This site on a DUF6362 domain-containing protein from Pseudomonadota posed a problem of mixed charge. An acidic helix lay beside a loop offering nonpolar side chains and exposed backbone, with several arginines beyond it. An antibody Fv had to suit all of these surfaces at once.

Target: MTAEDLISRLEAAGATLLALPSHGYSTQLRTMKFDVVHTALEAYGWQSTMVRPAMPSAADISRMDEVFGWLTIIPETKYVLRRILGARALVHPITGRHLFPWRRIATMLGADHKSIQRWHTQGIELVLQGINERR

Starting Fv: VH: EVQLVESGGGLVQPGRSLRLSCTTSGFTFSRYAISWFRQAPGKGLEWVGFIRRKVLKSTAEYAAFVKGRFTISRDDSRSIAYLQMTSLKPEDTAVYYCSRDSYTDPDDDYWGQGTLVTVSS VL: DILMTQTPLSLSVTPGQPASISCKSSQSLDIPGGDTYLYWYLQKPGQSPQLLIYEVSKRASGVPERFSGSGSGTDFTLKIRRVEAEDVGVYYCMQDTLIPPTFGQGTKVEIK

This is the structural model for those sequences.
Amino acid sequence: MTAEDLISRLEAAGATLLALPSHGYSTQLRTMKFDVVHTALEAYGWQSTMVRPAMPSAADISRMDEVFGWLTIIPETKYVLRRILGARALVHPITGRHLFPWRRIATMLGADHKSIQRWHTQGIELVLQGINERR
Amino acid sequence: EVQLVESGGGLVQPGRSLRLSCTTSGFTFSRYAISWFRQAPGKGLEWVGFIRRKVLKSTAEYAAFVKGRFTISRDDSRSIAYLQMTSLKPEDTAVYYCSRDSYTDPDDDYWGQGTLVTVSS
Amino acid sequence: DILMTQTPLSLSVTPGQPASISCKSSQSLDIPGGDTYLYWYLQKPGQSPQLLIYEVSKRASGVPERFSGSGSGTDFTLKIRRVEAEDVGVYYCMQDTLIPPTFGQGTKVEIK
Repeated sequence: MTAEDLISRLEAAGATLLALPSHGYSTQLRTMKFDVVHTALEAYGWQSTMVRPAMPSAADISRMDEVFGWLTIIPETKYVLRRILGARALVHPITGRHLFPWRRIATMLGADHKSIQRWHTQGIELVLQGINERR
Repeated sequence: EVQLVESGGGLVQPGRSLRLSCTTSGFTFSRYAISWFRQAPGKGLEWVGFIRRKVLKSTAEYAAFVKGRFTISRDDSRSIAYLQMTSLKPEDTAVYYCSRDSYTDPDDDYWGQGTLVTVSS
Repeated sequence: DILMTQTPLSLSVTPGQPASISCKSSQSLDIPGGDTYLYWYLQKPGQSPQLLIYEVSKRASGVPERFSGSGSGTDFTLKIRRVEAEDVGVYYCMQDTLIPPTFGQGTKVEIK
């Protein structure tokens, strides 16, 4: 699996998560201390738009749960990398926008946005290495 | 360097078809949505439609005035987006632009130079 | 569709003087907990549109500090503190909060 493949799977998982009703979260994502879940609920629950994404399939949900489960490969001592990967995975299922652009994550973490990009790369590499070791 | 180049414009009679191409380079094409805009001579900008990136199944959306007549597609292996126009009308005369909207960084908005389509008998 | 209304449609300015362009949307562009996708573009004569301002008030890379954007809800403003000769062209506001994206009619800025 390449880094590009992993990033694409993470984004598909994030789009699936955002397409679910607010009470259908992944168990693995619920155990992470992310404000992104609250923000996603606000984006869907507070808008008066009539447009809603198609309901994800059971297969989509299973892939989402597996992919988000891979974030636990990143050790708790590097928890900030989990936050960055999780936030970047959140892709709006209709517009395709990242809910958290690099500069927003940088503001949230008090860091430079180029550092956020480098840390994202490091997190992806850790997950890839862990996937290969589990297999 | 990010680059988008439109091609395929020209003079065409009403009722005919034309395919525009948006040839891109300098970025990972499959990770970006591609939008089409147009501008009639001496007029303002109009959104024509867009095609979502691969992770969102490359689905397309269209403006009401072109729905049913225009089709947007993409070939991620060649980094090209297409605008297939059918049943062309004189009102479709415009410069057509393709644009990459960046979902990674909002200040990375890039436009091609445009291609002129003239629909006239 | 969200209608975007620009005023004025034409503006003739003495160099060094300020300019202000209004853009009003037919409905609120605010997203609770999210960004407002309100953009300002400049189209110089014979050129493609170029981004000046994104997300209401953020200047795109390389845009001079004399350009500023502000607003919320339905009312948005682009200001040019001191107009220069290179600022000539047509200015468009555009919303991309809801599909379809929609543009204002454009404001032509000319030098006296």

Numbering runs sequentially along each chain rather than following an antibody scheme. All structures and effects on binding were computed, not measured.

At the start, heavy-chain R31 and R53 paired with target E11, while heavy-chain D105 and D107 and light-chain D35 and D96 met target arginines. Each mutant was compared with its parent, the best design up to that point.

## Heavy-chain 56 and light-chain 33

Predicted affinity for the mutant carrying heavy-chain L56→I and light-chain G33→A stayed about the same. Isoleucine rested against target P93 as leucine had, a natural match between nonpolar groups. Light-chain A33 touched target E42, whereas glycine had only grazed T39 and W46. The parent was kept.

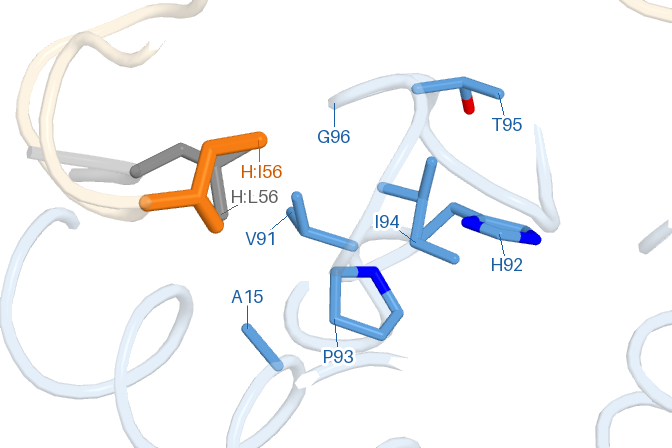
Heavy-chain L56→I near target P93, with the old side chain gray, the new one orange and target residues blue. Here and below, any dashes link polar atoms that lie close in one sampled model; the discussion ignores those that don't recur across predictions.

## Heavy-chain 104 and light-chain 37

Under heavy-chain T104→V and light-chain Y37→D, the modelled interface became weaker, and both swaps were dropped. Threonine had scarcely reached the target, while tyrosine had lain against target R97. Losing that ring may have mattered, but the mutant could not be placed reliably, so the cause remained uncertain.

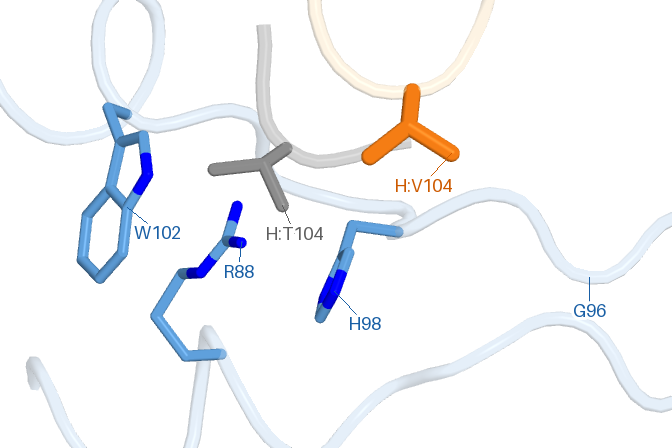
Heavy-chain T104→V laid onto the parent's pose, near target R88, H98 and W102.

## Heavy-chain 103 and light-chain 96

Consider heavy-chain Y103→T with light-chain D96→E. Predicted affinity was neither raised nor lowered, and the parent stayed. Threonine kept tyrosine's contact with target R97 but not with T95 or G96. Glutamate retained only aspartate's backbone hydrogen bond to R97, losing the salt bridge. The pose shifted, and new salt bridges to target D60 and R88 perhaps compensated.

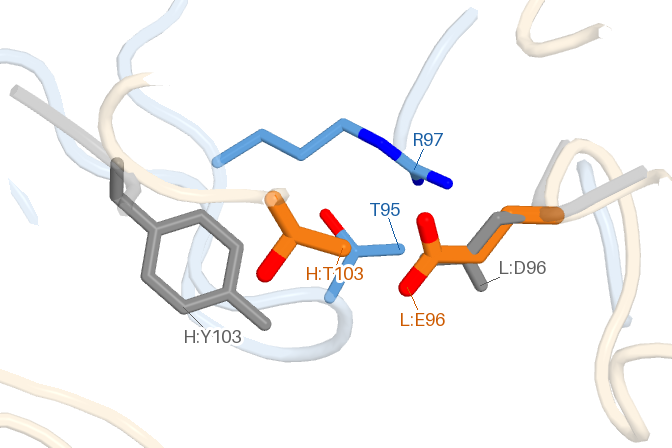
Heavy-chain Y103→T and light-chain D96→E near target T95 and R97, with the parent laid onto the new pose.

## Heavy-chain 55 and light-chain 33

With heavy-chain V55→A and light-chain G33→N, the predicted verdict was a large improvement, and this mutant became the parent. Valine had sat against target E11 and A12; alanine sat against S8 and E11. Heavy-chain S30 gained a hydrogen bond to target E4, so the smaller residue may have let the helix settle differently. Light-chain N33 made no lasting contact, though neither swap was tested alone.

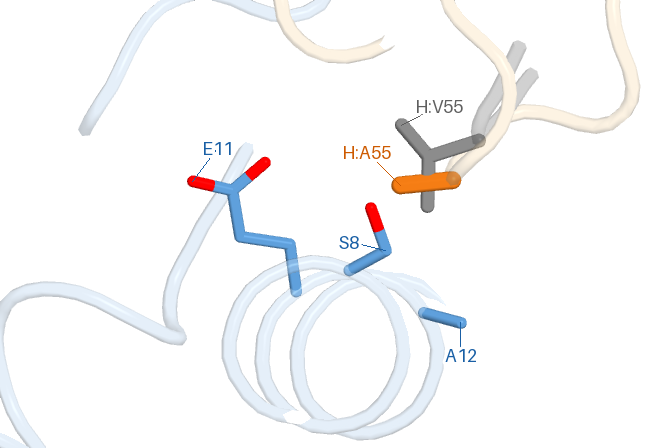
Heavy-chain V55→A beside target S8, E11 and A12.

## Heavy-chain 52 and 105

When heavy-chain R52→D and D105→N were introduced, predicted binding declined sharply, and neither was kept. Arginine had hydrogen-bonded to the backbone of target I94, whereas D105 had no stable contact in this parent. A short carboxylate cannot replace arginine as a donor, a plausible explanation, although no trustworthy pose emerged to support it.

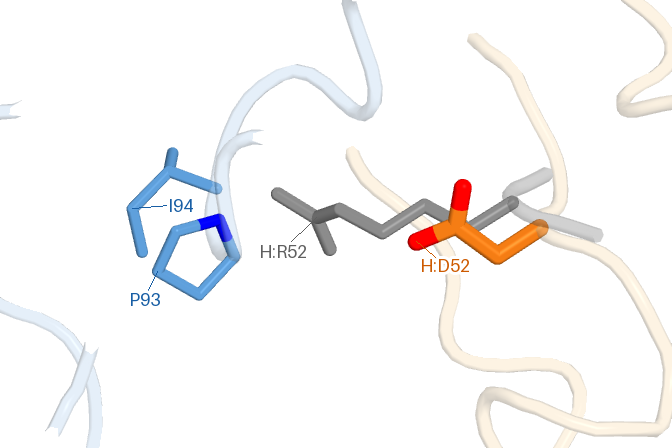
Heavy-chain R52→D laid onto the parent's pose, near target P93 and I94.

## Heavy-chain 28 and light-chain 37

The mutant with heavy-chain T28→L and light-chain Y37→K was expected to bind far less tightly and was discarded. The pose moved, and neither new residue maintained the old contacts, threonine's with target E4 and tyrosine's with R97. Both charged replacements for Y37 had now fared poorly, suggesting that its ring mattered, though each came with another swap.

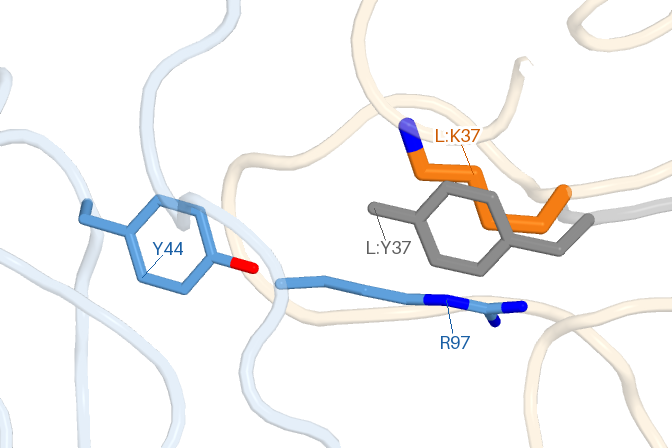
Light-chain Y37→K near target Y44 and R97.

## Heavy-chain 52 and light-chain 35

Predicted affinity for heavy-chain R52→L with light-chain D35→W fell steeply, so the parent stood. Leucine, whose side chain cannot hydrogen-bond, lost arginine's link to target I94 and merely brushed the loop. Tryptophan gave up aspartate's salt bridge with target R104, instead lying against P101 and R104 and hydrogen-bonding to Y44. Either polar loss could have contributed.

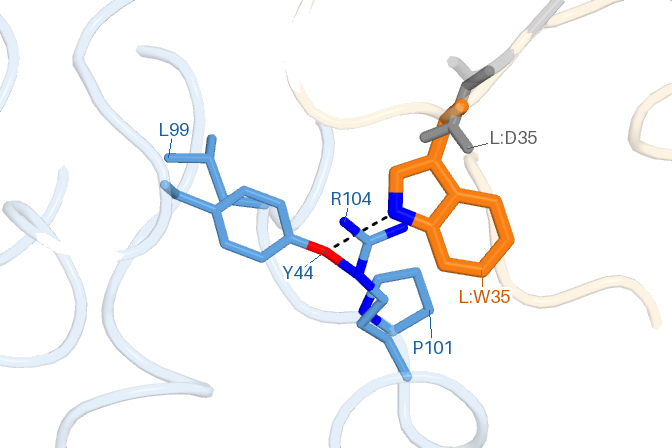
Light-chain D35→W among target Y44, L99, P101 and R104.

## Light-chain 39 and 54

Under light-chain Y39→Q and Y54→F, the computed interface became neither stronger nor weaker. Glutamine lost Y39's hydrogen bond to target R97, which therefore seemed dispensable. Framework position 54 made no consistent contact with either ring. Neither swap was carried forward.

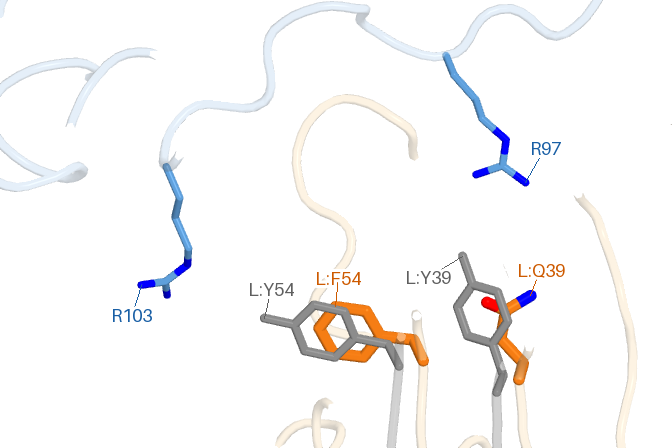
Light-chain Y39→Q and Y54→F, shown with target R97 and R103.

## Heavy-chain 52

Consider heavy-chain R52→H alone. Predicted affinity was lowered, and arginine stayed. Histidine preserved the hydrogen bond to the target I94 backbone and added contact with T95, while heavy-chain S30 lost its bond to target E4. A donor alone was apparently insufficient. Arginine's reach or positive charge, missing from all three replacements, probably mattered too.

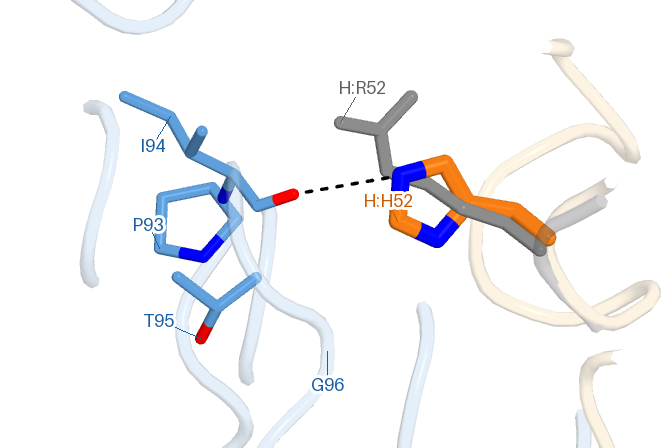
Heavy-chain R52→H beside target P93, I94, T95 and G96.

## Heavy-chain 103

With heavy-chain Y103→R, the predicted verdict was improvement, giving a new parent. Arginine lay against target R97 as tyrosine had, despite bringing like charges together. Arginine side chains can stack, and nearby light-chain D96 may have eased the repulsion, but the contacts did not clearly explain the gain.

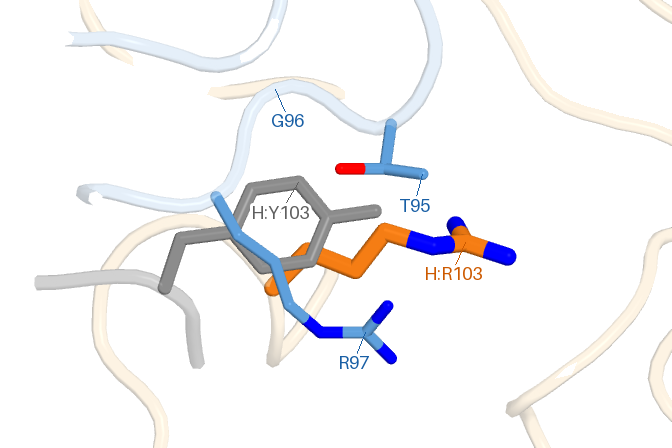
Heavy-chain Y103→R beside target T95, G96 and R97.

## Heavy-chain 31 and 54

When heavy-chain R31→L and K54→R entered the parent, predicted binding improved, and both were carried forward. Leucine spread across target E4, I7 and S8, where arginine had touched only I7. At 54, lysine had hardly reached the helix, but arginine formed salt bridges with target E4 and D5 and a hydrogen bond to S8. Its broad, charged tip suited this acidic patch, although the credit could not be divided between the swaps.

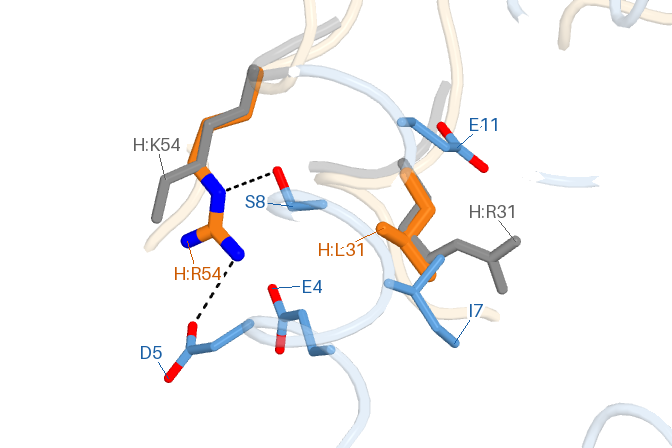
Heavy-chain R31→L and K54→R along target E4, D5, I7, S8 and E11.

## Heavy-chain 56

The heavy-chain L56→F mutant was expected to bind less tightly than its parent and was set aside. Phenylalanine kept leucine's contacts with target V91 and P93 and added A15 and G96, but heavy-chain R52 lost its bond to target I94. With isoleucine tolerated earlier, the likely problem was a ring bulky enough to disturb its neighbours.

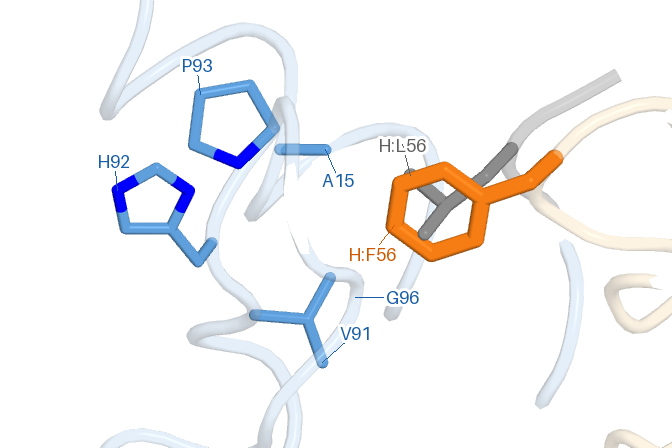
Heavy-chain L56→F among target A15, V91, H92, P93 and G96.

## Heavy-chain 107 and light-chain 35

Predicted affinity for heavy-chain D107→W with light-chain D35→E was essentially unchanged, and the parent remained. Tryptophan traded a salt bridge with target R103 for contact with target W102, while heavy-chain T104 let go of target H98. Glutamate preserved the salt bridge to target R104, suggesting that either acid could serve there.

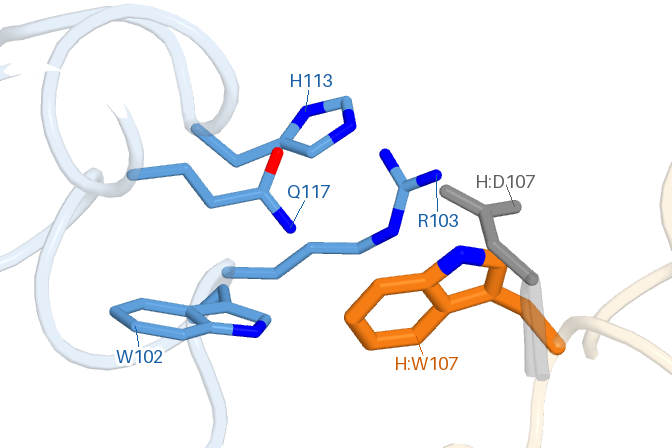
Heavy-chain D107→W near target W102, R103, H113 and Q117.

## Heavy-chain 53

Under heavy-chain R53→I, the modelled interface was about as strong as before, and the swap was not adopted. Isoleucine only skimmed target E11 and V91, giving up arginine's salt bridge with E11 and hydrogen bond to the G96 backbone. New heavy-chain contacts with target P101, W102 and R103 may have offset those losses.

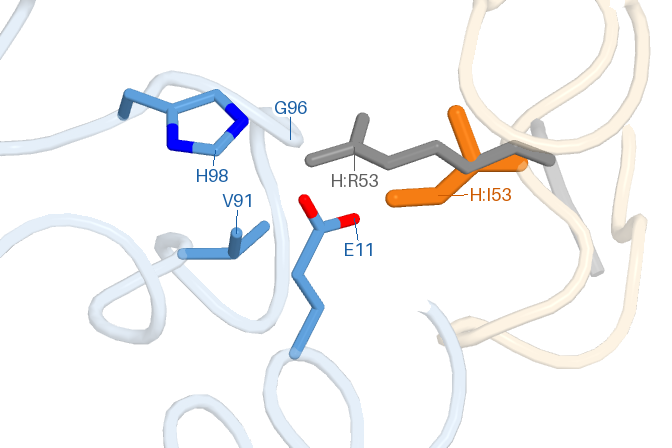
Heavy-chain R53→I near target E11, V91, G96 and H98.

## Heavy-chain 30

Consider heavy-chain S30→Y. Predicted affinity held level, so serine stayed. Tyrosine exchanged serine's hydrogen bond to target E4 for one to the D5 backbone and leaned against E4 and S8. Heavy-chain L31 lost contact with target I7, so the larger residue seemed to redistribute contacts without a net gain.

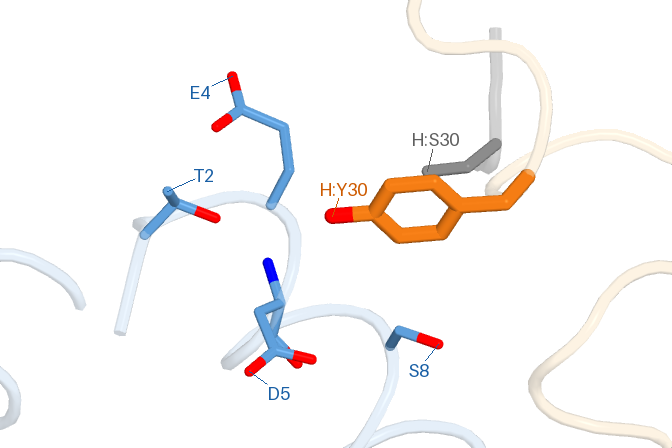
Heavy-chain S30→Y near target T2, E4, D5 and S8.

## What the predictions favored

The best design combined heavy-chain R31→L, K54→R, V55→A and Y103→R with light-chain G33→N. It was predicted to bind far better than the start, with a confidently modelled interface.

Final Fv: VH: EVQLVESGGGLVQPGRSLRLSCTTSGFTFSLYAISWFRQAPGKGLEWVGFIRRRALKSTAEYAAFVKGRFTISRDDSRSIAYLQMTSLKPEDTAVYYCSRDSRTDPDDDYWGQGTLVTVSS VL: DILMTQTPLSLSVTPGQPASISCKSSQSLDIPNGDTYLYWYLQKPGQSPQLLIYEVSKRASGVPERFSGSGSGTDFTLKIRRVEAEDVGVYYCMQDTLIPPTFGQGTKVEIK

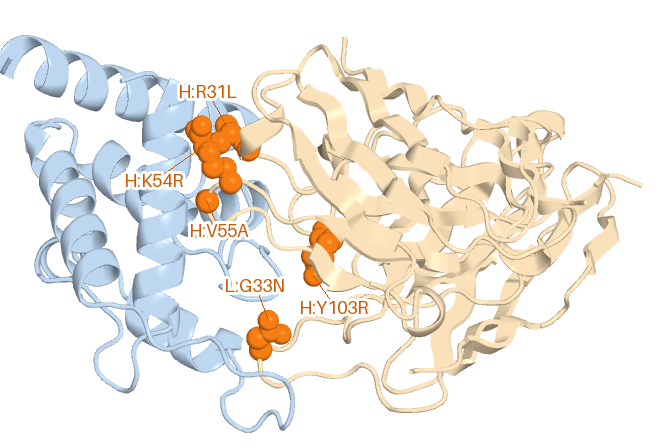
The final complex, with the target pale blue, the Fv pale orange and side chains that differ from the start as orange spheres.

Along the target's acidic helix, the predictions favored heavy-chain leucine at 31, arginine at 54 facing E4 and D5, and a small residue at 55, each introduced alongside another swap. Against the target loop, they favored heavy-chain arginine at 52 for the I94 backbone and a medium-sized aliphatic residue at 56 for V91 and P93. Target R97 was best served by heavy-chain R103 and light-chain Y37, and target R104 by an acid at light-chain 35.

Heavy-chain 30, 53 and 107 and light-chain 39 appeared more forgiving. The predictions argued against replacing heavy-chain R52 or putting phenylalanine at heavy-chain 56 and, less certainly, against a charge at light-chain 37 or tryptophan at light-chain 35.